# Single edits to a minibinder against a Pseudomonas HigB toxin

The target was a HigB family toxin from a Pseudomonas type II toxin-antitoxin system.

Target sequence: MRLIGREKLTPLQGKGDRAEKWLRGWVAEIISAHWKQPADVNEQFPNSSLKGDGVFHFPVESCGVAIQLMIAFPQGVALITDLISEDKHEH

Starting minibinder: SELRAELERYRKEYGEEIKQAMAIAKRRPELRANVKRFLELLREKAKDDEVIEQLEEAIAELENQ

Predicted starting complex, target first:
């Protein structure tokens, strides 16, 4: 797919080697993907969450942050819209 | 006719993506440049004159913000 907004990932570059490796893999998989429908995304990324209207959250490995991605499935274009701080349980 | 119904579906798919993208740019002004580029890629793929016009109007709206 065509991926827009990769510069929004810059704050994650200093979050550690594990997160940076995961991000490189995630970007490569998005660019190579031919997703036709929302279910295809969750099949490839089981931890992804559909938020409605083609918007997905992808938790970043060991980082406490998720990437928000909007996908135009018919056109094969994806837009990074935000980095979301994930809530933590206070156990 | 089936041809008209397919054209209406095609137009609807683009219309929904444009509407969603413009809503994002309104809520998150810092994303306006990225939304503009997103719409430009949709414009590159569009084949229907009405869809192209809608995309060009949306892109122009972002340029005026």
């Amino acid at each position: 797919m065509r991926l827009i907004g990769r510069e929004k990932l810059t704050p994650l570059q200093g979050k550690g080697d594990r997160a940076e490796k995961w991000l490189r893999g995630w970007v490569a998989e998005i660019i190579s993907a031919h997703w036709k429908q929302p279910a295809d995304v969750n099949e490839q990324f089981p931890n992804s969450s559909l938020k409605g209207d083609g918007v997905f959250h992808f938790p970043v490995e060991s980082c406490g942050v998720a990437i928000q991605l909007m996908i135009a499935f018919p056109q094969g274009v994806a837009l990074i819209t935000d980095l979301i701080s994930e809530d933590k349980h206070e156990h | 006719s089936e041809l008209r119904a397919e054209l209406e579906r095609y137009r609807k798919e683009y219309g929904e993506e444009i509407k969603q993208a413009m809503a994002i740019a309104k809520r998150r002004p810092e994303l306006r440049a990225n939304v503009k580029r997103f719409l430009e890629l949709l414009r590159e793929k569009a084949k229907d004159d009405e869809v192209i016009e809608q995309l060009e109007e949306a892109i122009a709206e972002l340029e005026n913000q």

All structures and outcomes described here were predicted computationally, and none was verified by measurement.

## 1. I24K

The I24K mutant was classified as affinity-reducing in the prediction, and the starting design remained the parent. In the binder's first helix, I24 had rested against target M70, whereas the lysine could not be placed reliably. A charged side chain was probably a poor partner for the nonpolar methionine.

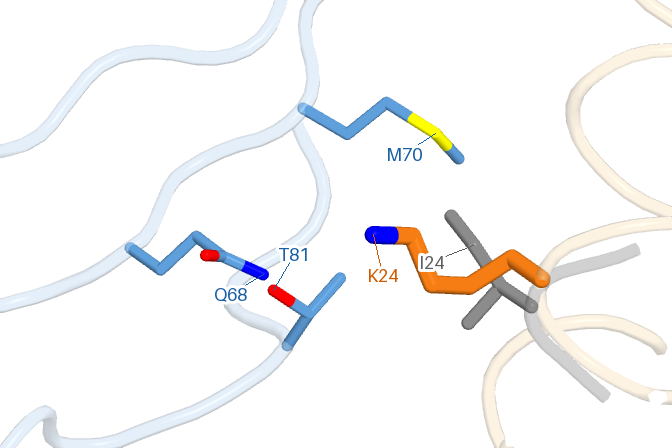
The I24K edit beside target Q68, M70 and T81, with the old side chain in gray, the new one in orange and target residues in blue. Throughout, dashed lines are the polar contacts of just the one model drawn; the text counts only contacts that most of the models share.

## 2. E16H

Following E16H, the target was predicted to be bound far better than by the parent. E16, in the first helix, had made no stable contact with the target, but histidine formed a hydrogen bond to D53 in a target loop. The edit plausibly helped both by supplying this bond and by removing a negative charge near the aspartate. This mutant became the parent.

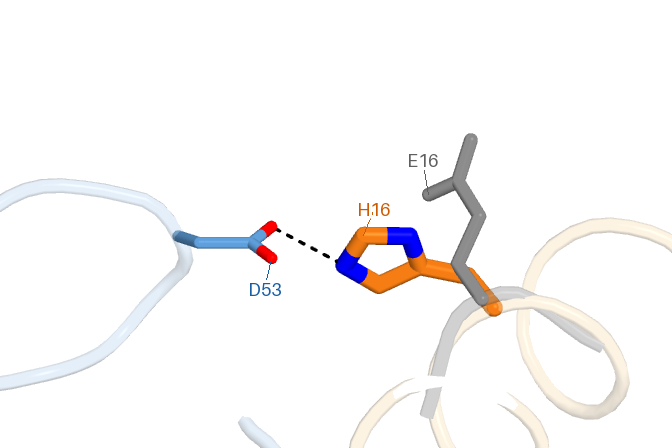
The E16H edit with target D53.

## 3. H16L

With H16L, the binder was expected to grip the target less well than the parent did. Leucine lost the hydrogen bond to target D53 and found no lasting contact in its place, while binder K45 lost its contact with target V77. Since leucine is uncharged, the result suggested that histidine offered more than the mere absence of an acid. H16 was retained.

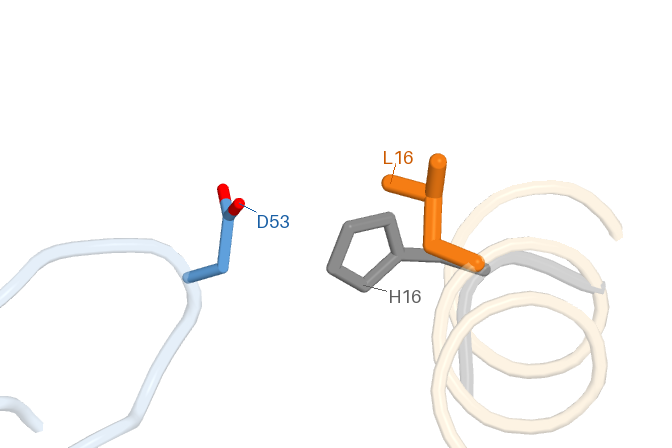
The H16L edit with target D53.

## 4. E13M

For the E13M mutant, predicted affinity fell relative to the parent, and the edit was dropped. Methionine lay against target P74, as this first-helix glutamate had. Elsewhere, binder R37 came close to the similarly charged target R2, and binder K45 lost contact with target V77. These indirect changes may have contributed, since the local contact offered no explanation.

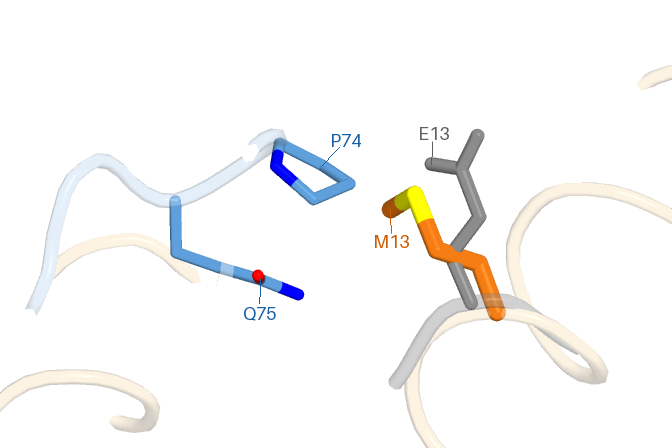
The E13M edit with target P74 and Q75.

## 5. L41Y

The L41Y mutant was computed to be roughly affinity-neutral and was not carried forward. In the second helix, L41 had touched target strand residues R2, I4 and V77; tyrosine kept R2 and V77 but lost I4. The salt bridge from binder E44 to target R2 also disappeared, as did the contacts of binder L42 with target V77 and binder K45 with target Q75. The larger ring may have compensated, but the contacts did not show why these losses were tolerated.

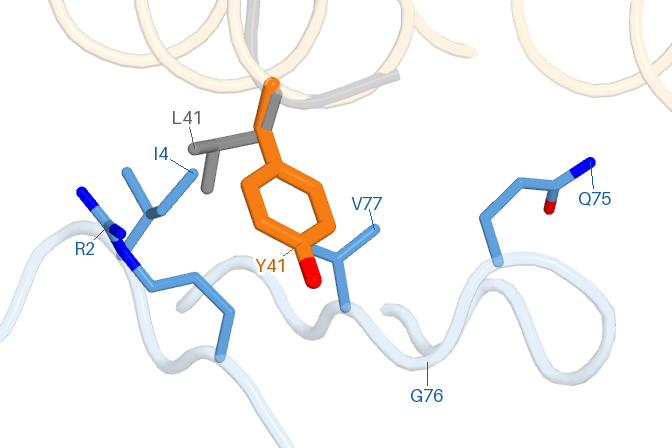
The L41Y edit with target R2, I4, Q75, G76 and V77.

## 6. L31F

Following L31F, modelled binding was weaker than the parent's, so leucine stayed. Both side chains, in the second helix, sat against target K8 and T81, and binder E30 gained a backbone hydrogen bond to target K8. The contacts did not account for the decline, although the rigid ring may have fitted this site less well.

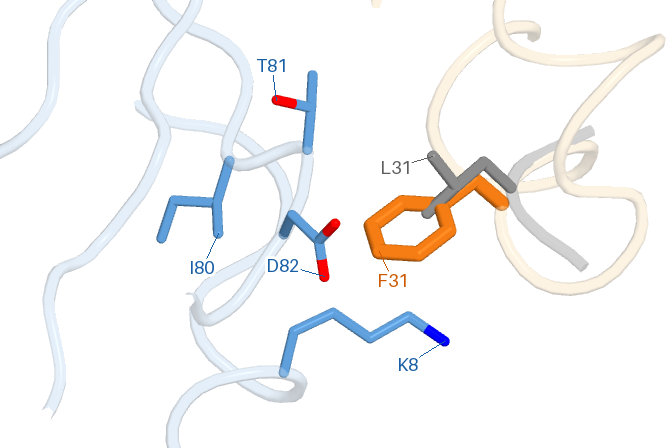
The L31F edit with target K8, I80, T81 and D82.

## 7. N34G

With N34G, the binder's predicted hold on the target was far weaker than the parent's. N34, in the second helix, had packed against target I4 and hydrogen-bonded to target E7, whereas the glycine mutant gave no dependable pose. Removing the side chain presumably forfeited both interactions, and glycine may also have loosened the helix. The edit was discarded.

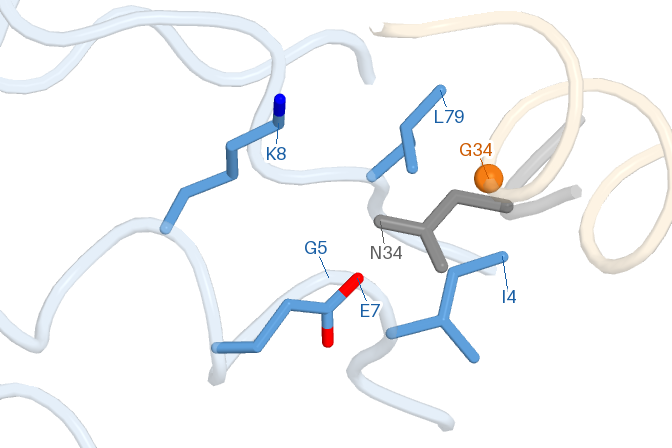
The N34G edit with target I4, G5, E7, K8 and L79.

## 8. E17Q

For the E17Q mutant, computed affinity rose relative to the parent. This first-helix position kept its contact with target A72 and gained hydrogen bonds to target Q75 and the backbone of target F73. Elsewhere, binder R28 gained a hydrogen bond to the target T81 backbone, binder R37 approached target R2, and binder E13 no longer packed against target P74. Replacing the acid with an amide also removed a charge, which may have mattered more than the new bonds. The mutant, carrying E16H and E17Q, became the parent.

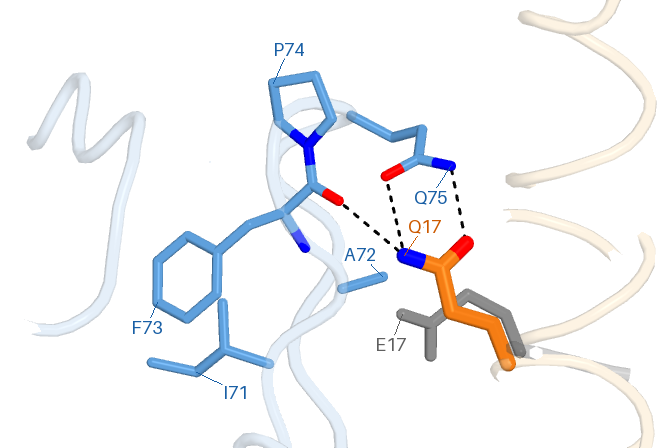
The E17Q edit with target I71, A72, F73, P74 and Q75.

## 9. K45Q

The prediction classed the K45Q mutant as approximately affinity-neutral, leaving the parent unchanged. K45, in the second helix, had leaned on target Q75 and V77. Glutamine lost V77 but stayed against Q75 and hydrogen-bonded to its backbone. One interaction may have offset the other, and the positive charge appeared dispensable.

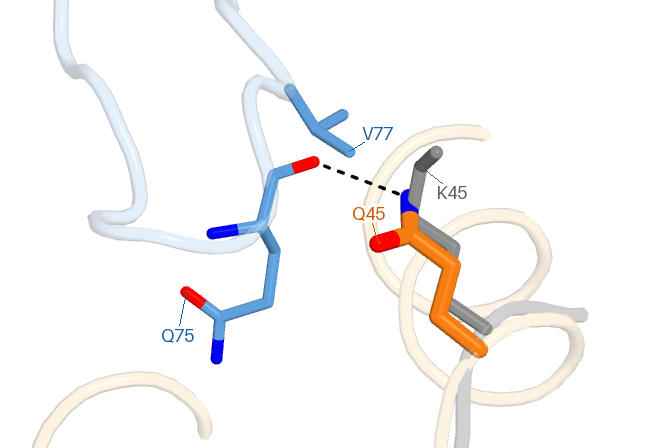
The K45Q edit with target Q75 and V77.

## 10. Y10K

Following Y10K, the target was expected to be bound about as well as by the parent. Neither residue at this first-helix position made a persistent contact with the target, which probably explained why so large a chemical change mattered so little. The edit was not adopted.

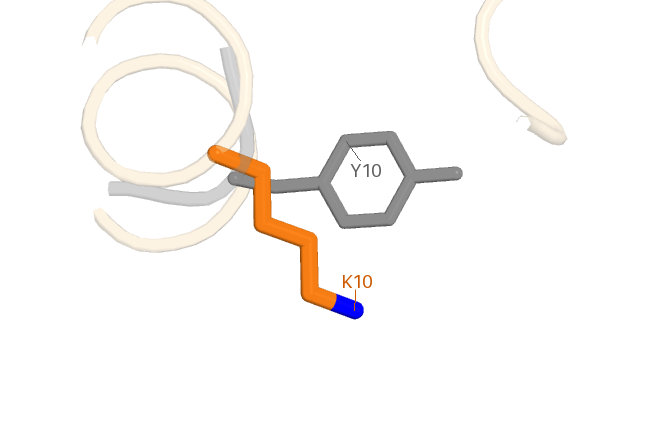
The Y10K edit, with no target residue near enough to be drawn.

## 11. Y14F

With Y14F, the modelled binder gripped the target worse than the parent did, and tyrosine was kept. Either ring, projecting from the first helix, lay against target Q75, and in the mutant binder H16 additionally packed against target D53. The tyrosine hydroxyl therefore seemed useful, although the contacts did not reveal why.

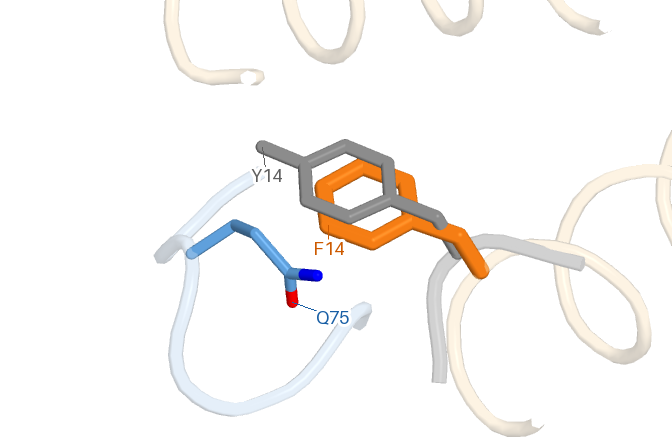
The Y14F edit with target Q75.

## 12. N34E

For the N34E mutant, predicted affinity fell far below the parent's. Glutamate still touched target I4 and also reached target L79, but the hydrogen bond to target E7 gave way to two negative charges in close proximity. Repulsion probably outweighed the added packing. Together with N34G, this pointed to a need for a neutral, hydrogen-bonding side chain, and N34 was retained.

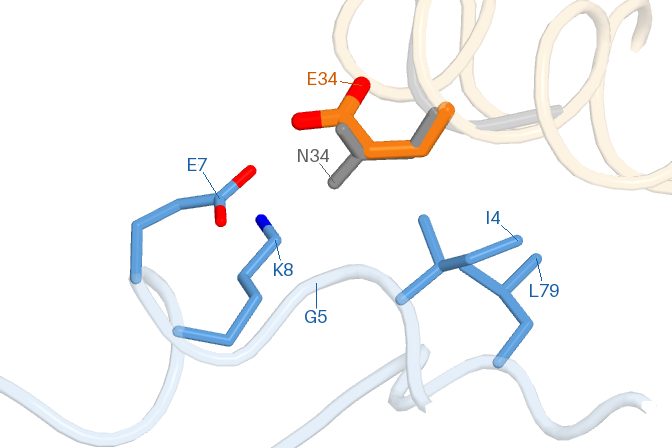
The N34E edit with target I4, G5, E7, K8 and L79.

## 13. A21R

The A21R mutant was predicted to be strongly affinity-reducing and was discarded. A21, in the first helix, had only grazed target M70, and no reliable placement emerged for arginine. The alanine probably occupied a space too tight or too nonpolar for a long, charged side chain, so its light contact did not imply freedom to vary.

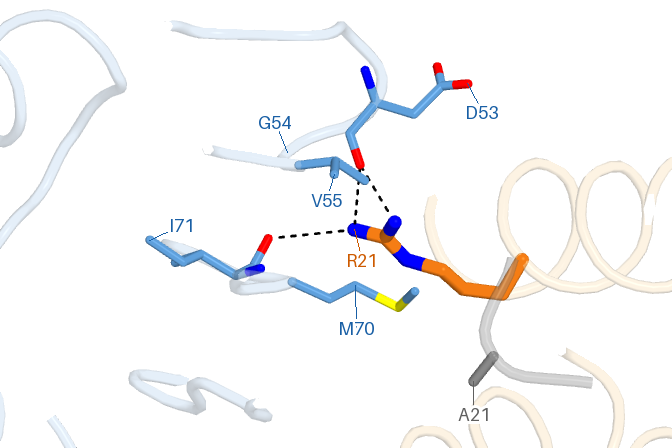
The A21R edit with target D53, G54, V55, M70 and I71.

## 14. L41M

Following L41M, the target was computed to be bound less well than by the parent, which stayed in place. Methionine preserved the contacts with target R2, I4 and V77. Binder Q17 lost its hydrogen bond to the target F73 backbone, while binder R37 moved away from target R2. These mixed changes gave no clear explanation; since tyrosine had been tolerated, methionine's greater flexibility was one possible cause.

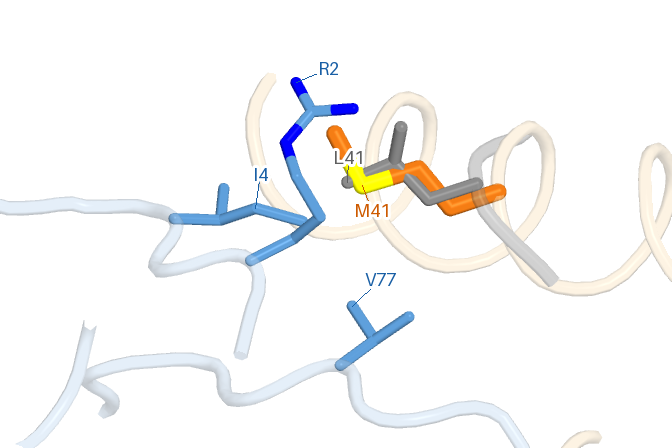
The L41M edit with target R2, I4 and V77.

## 15. Q17L

With Q17L, the binder was predicted to hold the target about as firmly as the parent did. Leucine remained against target A72 but made neither hydrogen bond to target F73 or Q75. This suggested that E17Q had helped mainly by removing the charge, or that nonpolar packing could stand in for the bonds. Q17 was kept.

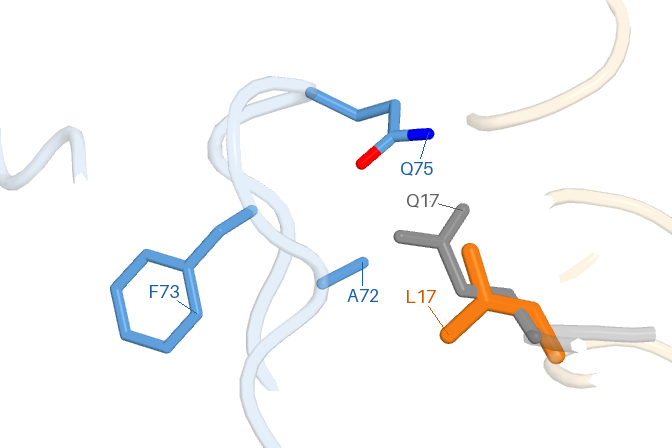
The Q17L edit with target A72, F73 and Q75.

## 16. E13I

For the E13I mutant, modelled affinity rose above the parent's. Glutamate had only brushed target F73 and P74, and isoleucine touched target F73 and Q75 just as lightly, so the contacts did not explain the gain. Nonpolar character alone seemed insufficient, because methionine had fared worse here, albeit in an earlier parent. This mutant became the parent.

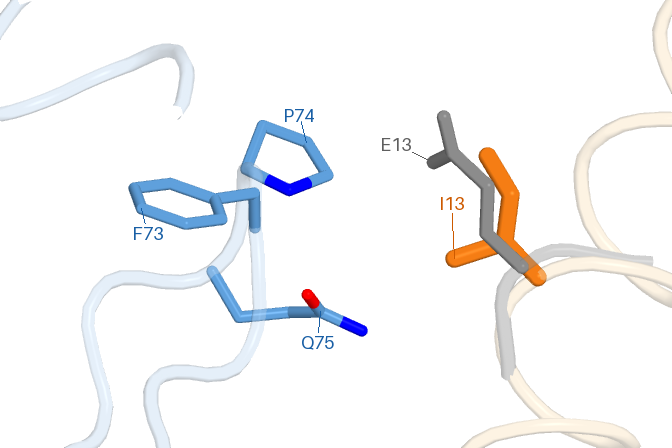
The E13I edit with target F73, P74 and Q75.

## 17. L42E

The L42E mutant was classified by the prediction as strongly affinity-reducing and was rejected. In the second helix, L42 had packed against target Q75 and V77; glutamate kept Q75 but exchanged V77 for target A72. Placing a carboxylate against this largely nonpolar patch probably cost it hydration without providing a countercharge.

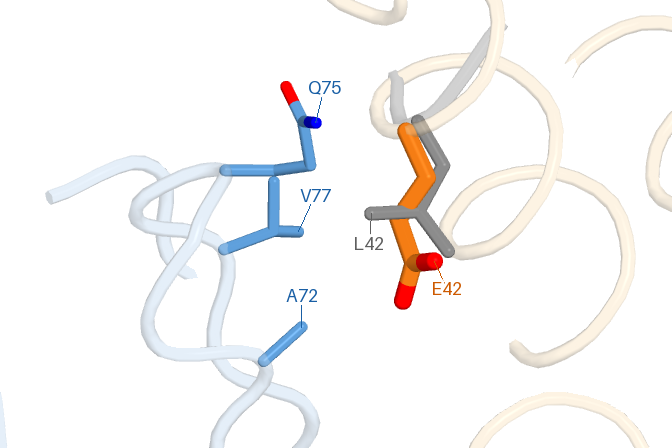
The L42E edit with target A72, Q75 and V77.

## The resulting design and the target's preferences

The best design overall carried E13I, E16H and E17Q, all in the first helix. It was predicted to bind far better than the starting design, and its interface was modelled with confidence.

Final sequence: SELRAELERYRKIYGHQIKQAMAIAKRRPELRANVKRFLELLREKAKDDEVIEQLEEAIAELENQ

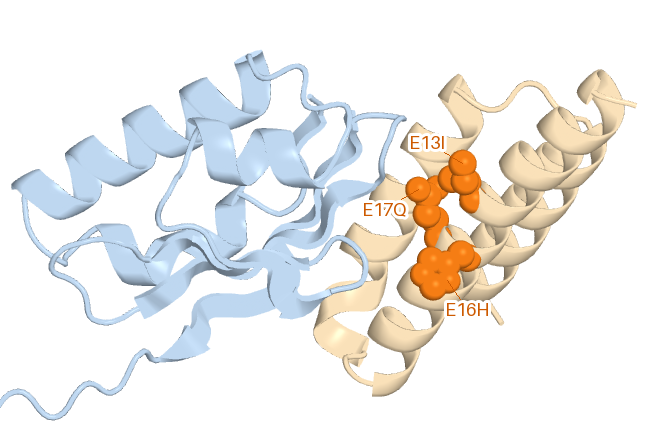
The whole final complex, with the target in pale blue, the binder in pale orange and the side chains that differ from the start as orange spheres.

The predictions favored a binder that covered target strand residues I4, M70, A72, V77 and L79 with nonpolar side chains. Binder F38, which was never edited, contacted all of these, supported by I24, L41 and L42. Leucine was preferred to phenylalanine at binder position 31 and to methionine at 41, where tyrosine was tolerated, and the small alanine was preferred to arginine at 21.

Around this core, the predictions favored hydrogen-bonding partners for the target's acids: binder H16 for target D53, and binder N34 for target E7. Facing the target loop from F73 to Q75, they favored isoleucine at binder position 13, tyrosine at 14 and an uncharged glutamine or leucine at 17. Binder R28 and E44 formed salt bridges with target D82 and R2, respectively, though neither was tested directly, and binder positions 10 and 45 each tolerated the one edit tried.

The changes to avoid, according to the predictions, were chiefly new charges against the nonpolar surface (A21R, I24K and L42E), an acid beside target D53 or E7, and loss of the side chain at binder position 34.